The starting design is a nanobody, a single-domain antibody fragment of 124 residues, modelled against an NADH dehydrogenase subunit from Methanospirillum (the chain shown may be one domain of it). Everything here is computed, the structures and the outcomes alike: each verdict is a predicted shift in binding, and nobody has measured it. Residues are counted straight along each chain, not by an antibody numbering scheme.

Target sequence: MRKEGQETIEVTLQTLASEVQKQKDIGSRLVQICCARIGDDFELHYSFEHVDQDQKFKFVDLKLITDAGSPINSITGIYFAAFGYENEISDLYGLKIQGNLLDFKGTFITTSIPYPFGKPTVAKKEGA

Starting design: DVQLVESGGGLVQPGGSLRLSCAYSGSGYKVFVVDWYRQAPGKERELVAGIPLFLKGDADSTNYADSVKGRFTISRDSAKNTVYLQMNSLKPEDTAVYYCNAEAMRGRRGDNYWGQGTQVTVSS

Here is the predicted structure of the unmutated complex.
Amino acid sequence: MRKEGQETIEVTLQTLASEVQKQKDIGSRLVQICCARIGDDFELHYSFEHVDQDQKFKFVDLKLITDAGSPINSITGIYFAAFGYENEISDLYGLKIQGNLLDFKGTFITTSIPYPFGKPTVAKKEGA
Amino acid sequence: DVQLVESGGGLVQPGGSLRLSCAYSGSGYKVFVVDWYRQAPGKERELVAGIPLFLKGDADSTNYADSVKGRFTISRDSAKNTVYLQMNSLKPEDTAVYYCNAEAMRGRRGDNYWGQGTQVTVSS
Repeated sequence: MRKEGQETIEVTLQTLASEVQKQKDIGSRLVQICCARIGDDFELHYSFEHVDQDQKFKFVDLKLITDAGSPINSITGIYFAAFGYENEISDLYGLKIQGNLLDFKGTFITTSIPYPFGKPTVAKKEGA
Repeated sequence: DVQLVESGGGLVQPGGSLRLSCAYSGSGYKVFVVDWYRQAPGKERELVAGIPLFLKGDADSTNYADSVKGRFTISRDSAKNTVYLQMNSLKPEDTAVYYCNAEAMRGRRGDNYWGQGTQVTVSS
């Protein structure tokens, strides 16, 4: 059951950075970034929390649906802590996240096959 | 944990100046970004200014809210583990509790840490 103070905002590749900046502007904490494969697409959730003026927790979830070929702009320029989540997602799903300030180029997570959670017919690990 | 201690707040007349300090510390942590926020009564907290600490010689990465550009300057003294907010040409609307926030890492994951705040009151 969803608790009061939770909100999901649908974002696009073009609006992601501005919506993340809105969270930064009010001092939200980046809770996590997670990814799930949904058919041929991927669903990402950028999760934030803050305490409002009434000292109540507010949770904001930015939901992005995208495909494997479309680059995603890194949010590490807004939240440096995102680097770990972004590297994990890139390593596990093969999604193209650009501009990560601390990019491990596919070597953040060791796997027995490249992109084990990605689309199986096109996933290949590129050399550094 | 990362500890942040703000200082330098007080009462000042419009047009005056204050310099806030944020001293940060934390054994086993590396602080990458320090931001100043402010919160006036009955309002949401808002970002005032931010400075990355991991980029050497790159003051170009400092940022400011539009409402303070040209009046406030964020700076750092890495030898003292301190970030400063120089506030000039203060206006009554700058009245707020000012907080510093540090984004810091231990291992491969980071988190945000807050100070307790320092009151700035601009009143004629």

In its predicted pose, the binder leans on the target with all three CDR loops and part of its framework. In CDR1, F32 rests on the target's F80 and D35 forms a salt bridge with the target's K24. In CDR2, F54 lies against F80 and L101. CDR3 does much of the work: E103 sits on Y79 and F80 and hydrogen-bonds to the backbone of F80 and A81, M105 meets F83, R108 meets F108, R109 pairs with E88, and D111 pairs with R29. From the framework, Y37, R45, L47 and W114 hold the stretch from K24 to G27. Each variant below is made from the best design so far and compared with it.

Up, down, or flat: predicted binding after L55I + R109Y + N112F? Up. All three changes are carried forward. In CDR3, N112 only grazes the target's R29 and L30, while F112 packs against R29, L30, Y79 and A81. R109 gives up its salt bridge with E88 and its contact with Y85, and Y109 rests on G84 instead. Residue 55, in CDR2, has no steady contact either way. The larger, greasier side chain at 112 probably helps, though the three changes are not separated.

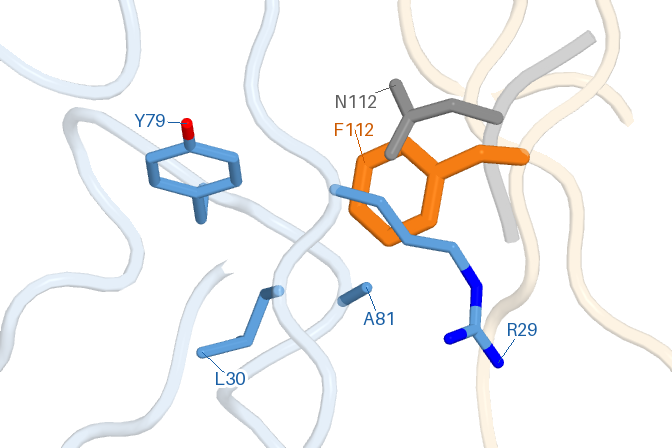
N112F beside the target's R29, L30, Y79 and A81, with the old side chain in gray, the new one in orange and the target in blue. The close-ups each come from a single predicted structure, whose polar contacts are dashed; only those that persist from model to model count as bonds in the text.

How would you characterise the impact of Y29R + P52M + G110A on the bound state? It is stabilised, according to the prediction, and these changes are carried forward too. In CDR3, G110 just brushes the target's A81, and A110 packs on it. In CDR2, P52 touches nothing steadily, while M52 lightly meets T76 and L101. Residue 29, in CDR1, makes no steady contact before or after. Alanine's added methyl group may help fill the space by A81, but the gain belongs to the set.

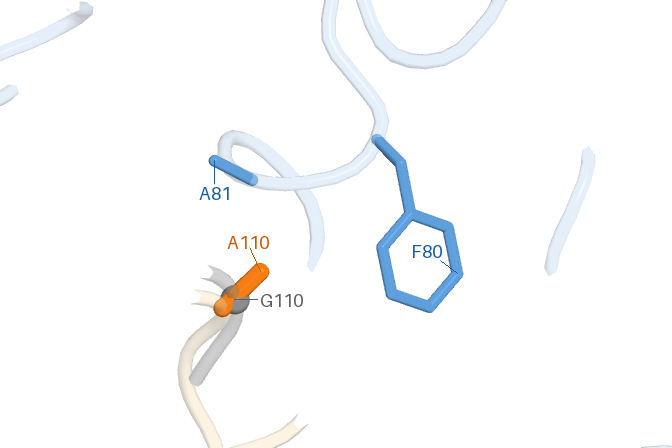
G110A beside the target's F80 and A81.

If it isn't too much trouble, could you let me know whether M105Y + A110K + F112M is likely to hurt the interaction with the target? Yes, it likely hurts it badly, so the best design so far stays. All three sit in CDR3. Before the change, M105 lightly touches the target's F80, A110 packs on A81, and F112 covers R29, L30, Y79 and A81. Afterwards the model finds no pose it trusts, so there are no new contacts to read. One plausible strain is K110, which brings a long, charged side chain to the place where a small one met A81.

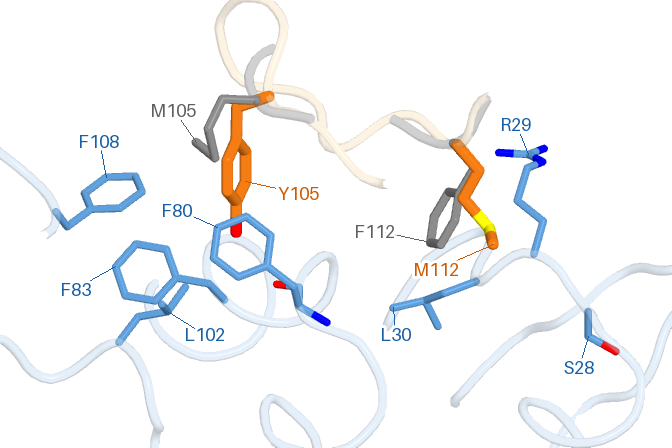
M105Y and F112M, laid onto the earlier design's pose, near the target's R29, L30, F80 and F83.

Give me a call on F32M + E103L + Y109N: keep, cut, or indifferent? Cut; binding is predicted to worsen by a wide margin. In the best design so far, F32 of CDR1 packs on the target's F80. In CDR3, E103 pairs with K24 and bonds to the backbone of F80 and A81, while Y109 lies on G84 and Y85 and hydrogen-bonds to E88. The variant yields no dependable pose. Leucine carries no charge to offer K24, which may be part of the trouble.

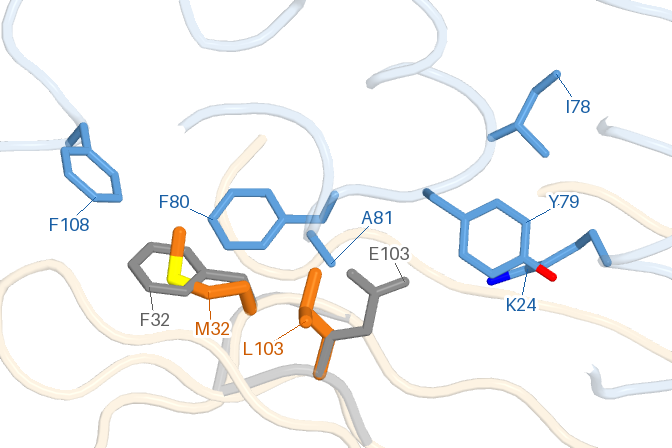
E103L and F32M, laid onto the earlier design's pose, near the target's K24, Y79, F80 and A81.

Would M52F + A110G + F112N disrupt binding to the target? Yes, the prediction is that binding is heavily disrupted. M52, in CDR2, has only light contact with the target's T76 and L101. The two CDR3 changes restore the starting residues, giving up A110 on A81 and F112 on R29, L30, Y79 and A81. Again the model settles on no reliable arrangement. Asparagine is smaller and more polar than phenylalanine, so it probably covers that patch less well, but the role of F52 can't be told apart.

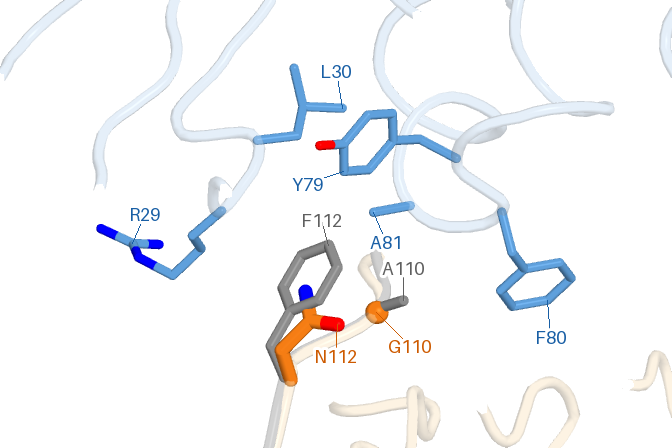
F112N and A110G, laid onto the earlier design's pose, near the target's R29, L30, Y79 and A81.

Up, down, or flat: predicted binding after R29Y + F32A + F112D? Down, and a long way. In CDR1, residue 29 still touches nothing steadily, and A32 still packs on the target's F80, as F32 does. The clearest change is in CDR3: F112 spans R29, L30, Y79 and A81, and D112 keeps only R29. Aspartate is small and charged, so it is likely a poor stand-in beside L30 and A81, even with a positive charge nearby.

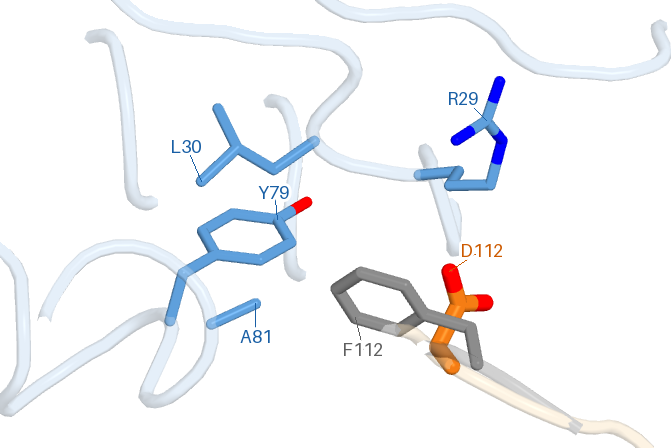
F112D beside the target's R29, L30, Y79 and A81.

How would you characterise the impact of F32L + F54L + E103D on the bound state? It is strongly destabilised, by the model's reckoning. L32 in CDR1 still packs on the target's F80, and residue 54 in CDR2 has no steady contact before or after. In CDR3, E103 has its salt bridge with K24 and its bonds to the backbone of F80 and A81, whereas D103 just skims F80 and A81. The unchanged F112 also shifts, losing L30, Y79 and A81 and picking up S28. Aspartate has the same charge as glutamate but is shorter, which may leave it out of reach of K24.

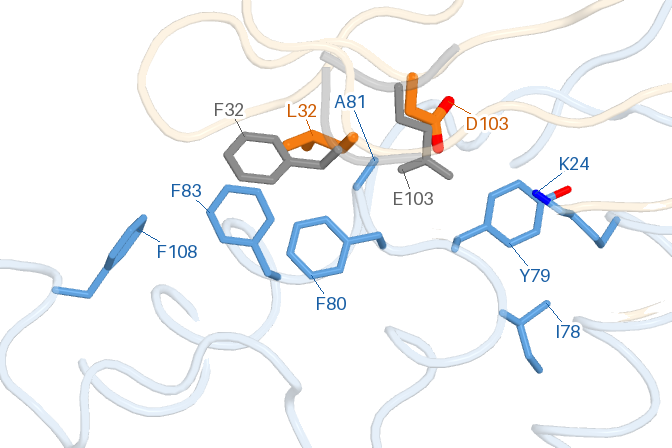
E103D and F32L near the target's K24, Y79, F80 and A81.

If it isn't too much trouble, could you let me know whether F32I + E103Q + Y109V is likely to hurt the interaction with the target? Yes, the prediction is that it hurts it severely. The contacts at stake are F32 on the target's F80, E103 with K24 and the backbone of F80 and A81, and Y109 with G84, Y85 and E88. No confident placement comes back for the variant. Glutamine is close to glutamate in size but neutral, so the lost charge opposite K24 is a likely factor, though not an isolated one.

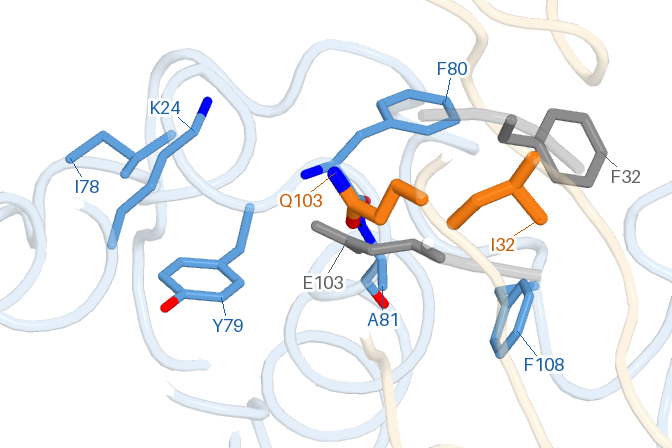
E103Q and F32I near the target's K24, Y79, F80 and A81.

Give me a call on F32I + L53R: keep, cut, or indifferent? Keep; binding is predicted to improve, and both changes are carried forward. I32, in CDR1, packs on the target's F80 just as F32 does. Residue 53, in CDR2, has no steady contact as leucine or as arginine. The contacts don't explain the gain, and nothing here shows which change brings it.

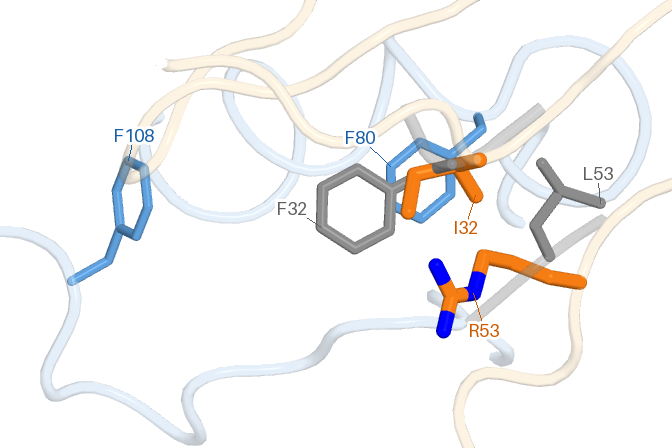
F32I and L53R near the target's F80 and F108.

Would Y109R + A110G + F112N disrupt binding to the target? Yes, binding is predicted to be greatly disrupted. This variant puts the starting residues back at three neighbouring CDR3 positions. Y109 hydrogen-bonds to the target's E88 and packs on F108, while R109 barely meets F83. G110 has only faint contact with A81 and F83. F112 loses its hold on L30, Y79 and A81, leaving N112 a light touch on R29. The smaller side chains at 110 and 112 probably cover less of the target.

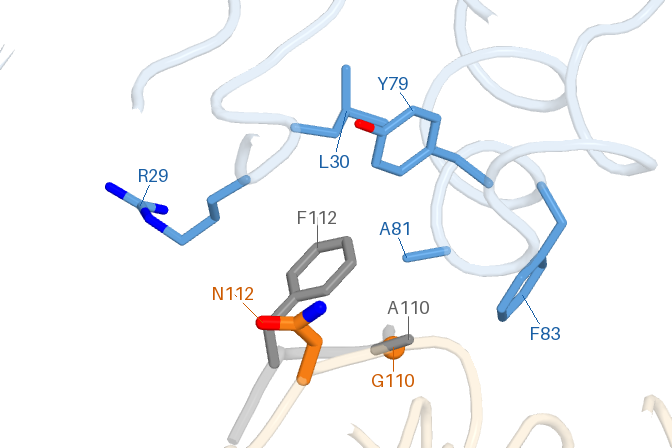
F112N and A110G near the target's R29, L30, Y79, A81 and F83.

Up, down, or flat: predicted binding after I32G + E103D + F112R? Down, and sharply. G32 loses the target's F80, as expected of a residue with no side chain. D103 still packs on F80 but drops the salt bridge with K24 and the backbone bonds. R112 trades F112's four-residue patch for a hydrogen bond to the backbone of S28. Nearby, V33 and F54 gain F80 and L47 gains K24, while M52 loses L101 and I55 loses F80.

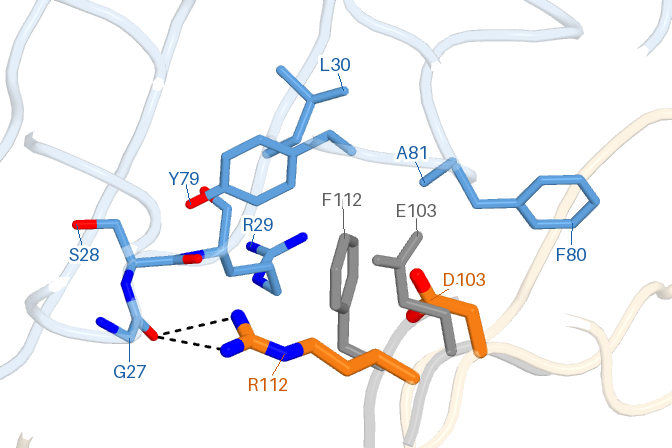
F112R and E103D near the target's K24-side neighbours S28, R29 and L30, and Y79, F80 and A81.

How would you characterise the impact of I32P + R108W + F112V on the bound state? The prediction has it strongly destabilised. P32 still packs on the target's F80. In CDR3, R108 lies on F104 and F108 and bonds to the backbone of F108; W108 keeps F108 and gains F83, but loses F104 and that bond. V112 holds only R29. Valine is greasy but much smaller than phenylalanine, so size probably matters at 112. V33 and F54 gain contacts, while M52, I55 and E103 each lose one.

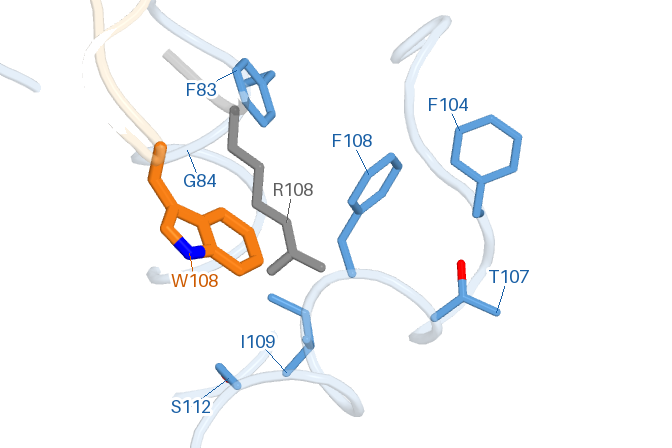
R108W near the target's F83, F104, T107 and F108.

If it isn't too much trouble, could you let me know whether V33H + E103D + F112Y is likely to hurt the interaction with the target? Yes, it likely hurts it a great deal. H33, in CDR1, touches the target only lightly, as V33 does. D103 loses the salt bridge with K24 and just grazes K24, F80 and A81. Y112 keeps R29, Y79 and A81 but not L30. M52 gains G77 and F80, and Y109 loses its bond to E88. The shorter acid at 103 is a likely contributor, while the near-match at 112 leaves tyrosine's own effect unclear.

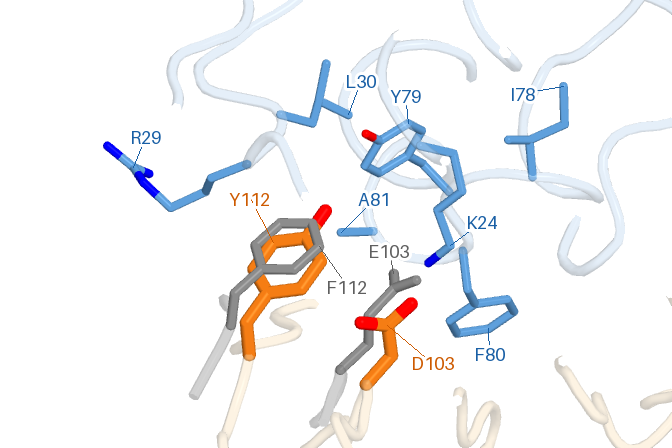
F112Y and E103D near the target's K24, R29, L30, F80 and A81.

Give me a call on M52L + E103Y + R108D: keep, cut, or indifferent? Cut; binding is predicted to fall steeply. M52 packs on the target's L101, E103 pairs with K24, and R108 covers F104 and F108 while bonding to the backbone of F108. The model offers no pose worth trusting for the variant. E103Y removes a negative charge facing K24, and R108D reverses a charge. Either could matter, and the trial can't say which.

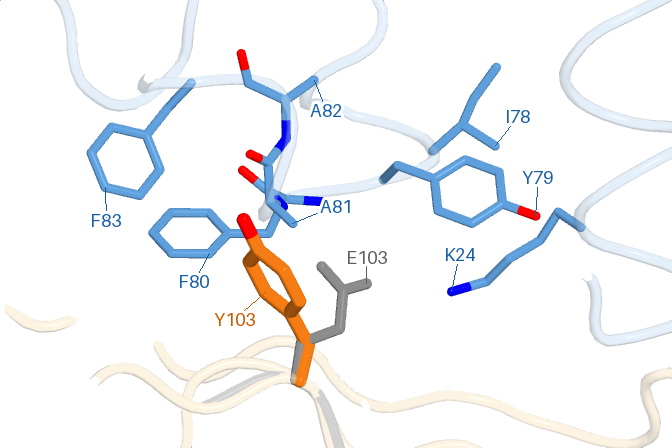
E103Y, laid onto the earlier design's pose, near the target's K24, Y79, F80 and A81.

Would I32V + V33I + Y109G disrupt binding to the target? Yes, it is predicted to disrupt it severely. The CDR1 contacts hold up: V32 still packs on the target's F80, and I33 now packs there too. In CDR3, Y109 bonds to E88 and rests on F108, but G109 merely brushes F83. With no side chain, glycine can't replace those contacts, a probable part of the loss. M52 gains G77, and F112 loses L30.

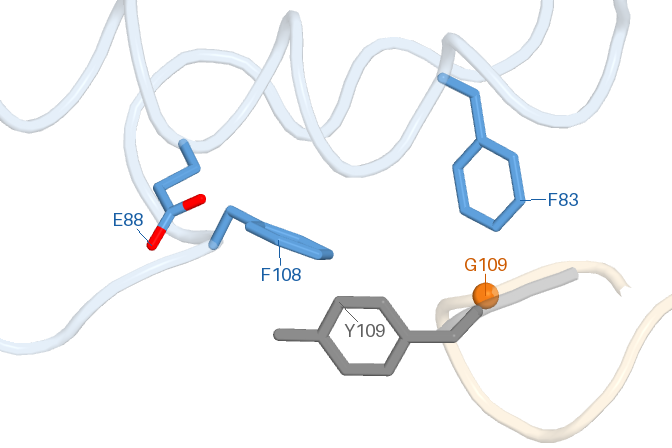
Y109G near the target's F83, E88 and F108.

Up, down, or flat: predicted binding after R108A + D111S + F112M? Down, plainly. A108 keeps the target's F108 but loses F104 and the bond to the backbone of F108. D111 only lightly touches R29, and S111 has no steady contact. M112 packs on R29 alone, without L30, Y79 and A81. Alanine's short side chain probably can't do what arginine does at 108, though the change at 112 may cost as much.

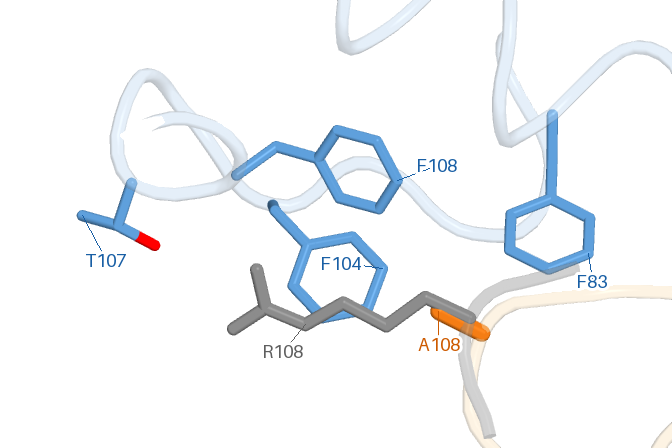
R108A near the target's F83, F104, T107 and F108.

How would you characterise the impact of I32F + F112N on the bound state? It is destabilised, on the prediction, by a plain margin. F32 packs on the target's F80, just as I32 does. N112 loses every steady contact F112 has with R29, L30, Y79 and A81. That makes the small, polar asparagine the likelier cause, although residue 32 changes as well.

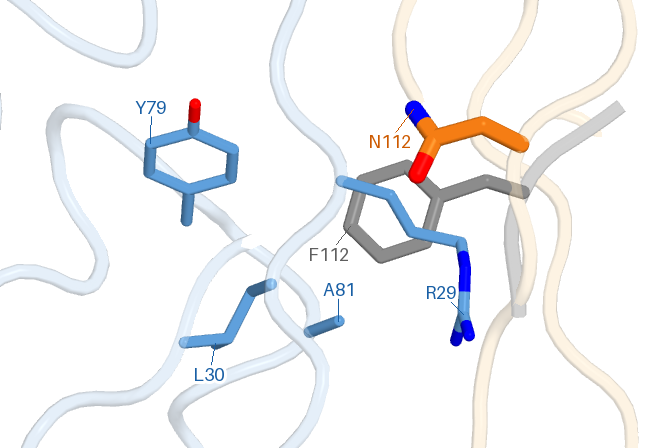
F112N near the target's R29, L30, Y79 and A81.

The best design overall is therefore the one with F32I + L53R, built on the two earlier sets of changes: L55I + R109Y + N112F and Y29R + P52M + G110A. It is predicted to bind far better than the starting design, in a pose the model holds with confidence.

Final design: DVQLVESGGGLVQPGGSLRLSCAYSGSGRKVIVVDWYRQAPGKERELVAGIMRFIKGDADSTNYADSVKGRFTISRDSAKNTVYLQMNSLKPEDTAVYYCNAEAMRGRYADFYWGQGTQVTVSS

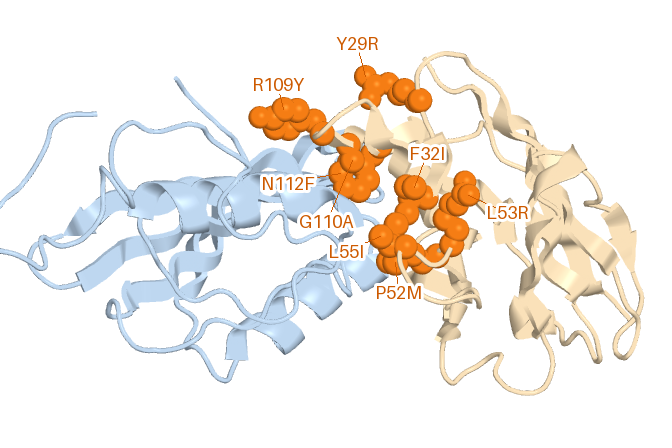
The whole final complex, with the target in pale blue, the binder in pale orange and the side chains that differ from the start as orange spheres.

What does this target want from a binder? The predictions favor a large, greasy aromatic at 112, over the target's R29, L30, Y79 and A81. Phenylalanine is in every improved design, while asparagine, aspartate, arginine, valine, methionine and tyrosine all appear in weaker variants. None is tested alone, and tyrosine is the least clear case.

At 103, they favor glutamate, long enough and negatively charged to pair with K24 and bond to the backbone of F80 and A81. Aspartate, glutamine, leucine and tyrosine all come with large predicted losses, always alongside other changes.

At 109, tyrosine reaches E88 and F108, and asparagine, valine, arginine and glycine all fare worse in company. At 108, arginine looks worth keeping over alanine, tryptophan or aspartate, with the same caution. At 110, small alanine suits A81; glycine and lysine appear only in losing sets.

Position 32 needs something that rests on F80. Isoleucine is in the best design, but several other residues keep that contact in variants that lose, so contact alone isn't enough. D35, Y37, L47 and W114 hold the K24 to G27 stretch and are never changed, so their importance is untested. The gain that arrives with R53 remains unexplained.

Above all, avoid shrinking or charging residue 112, and avoid shortening or neutralising the acid at 103.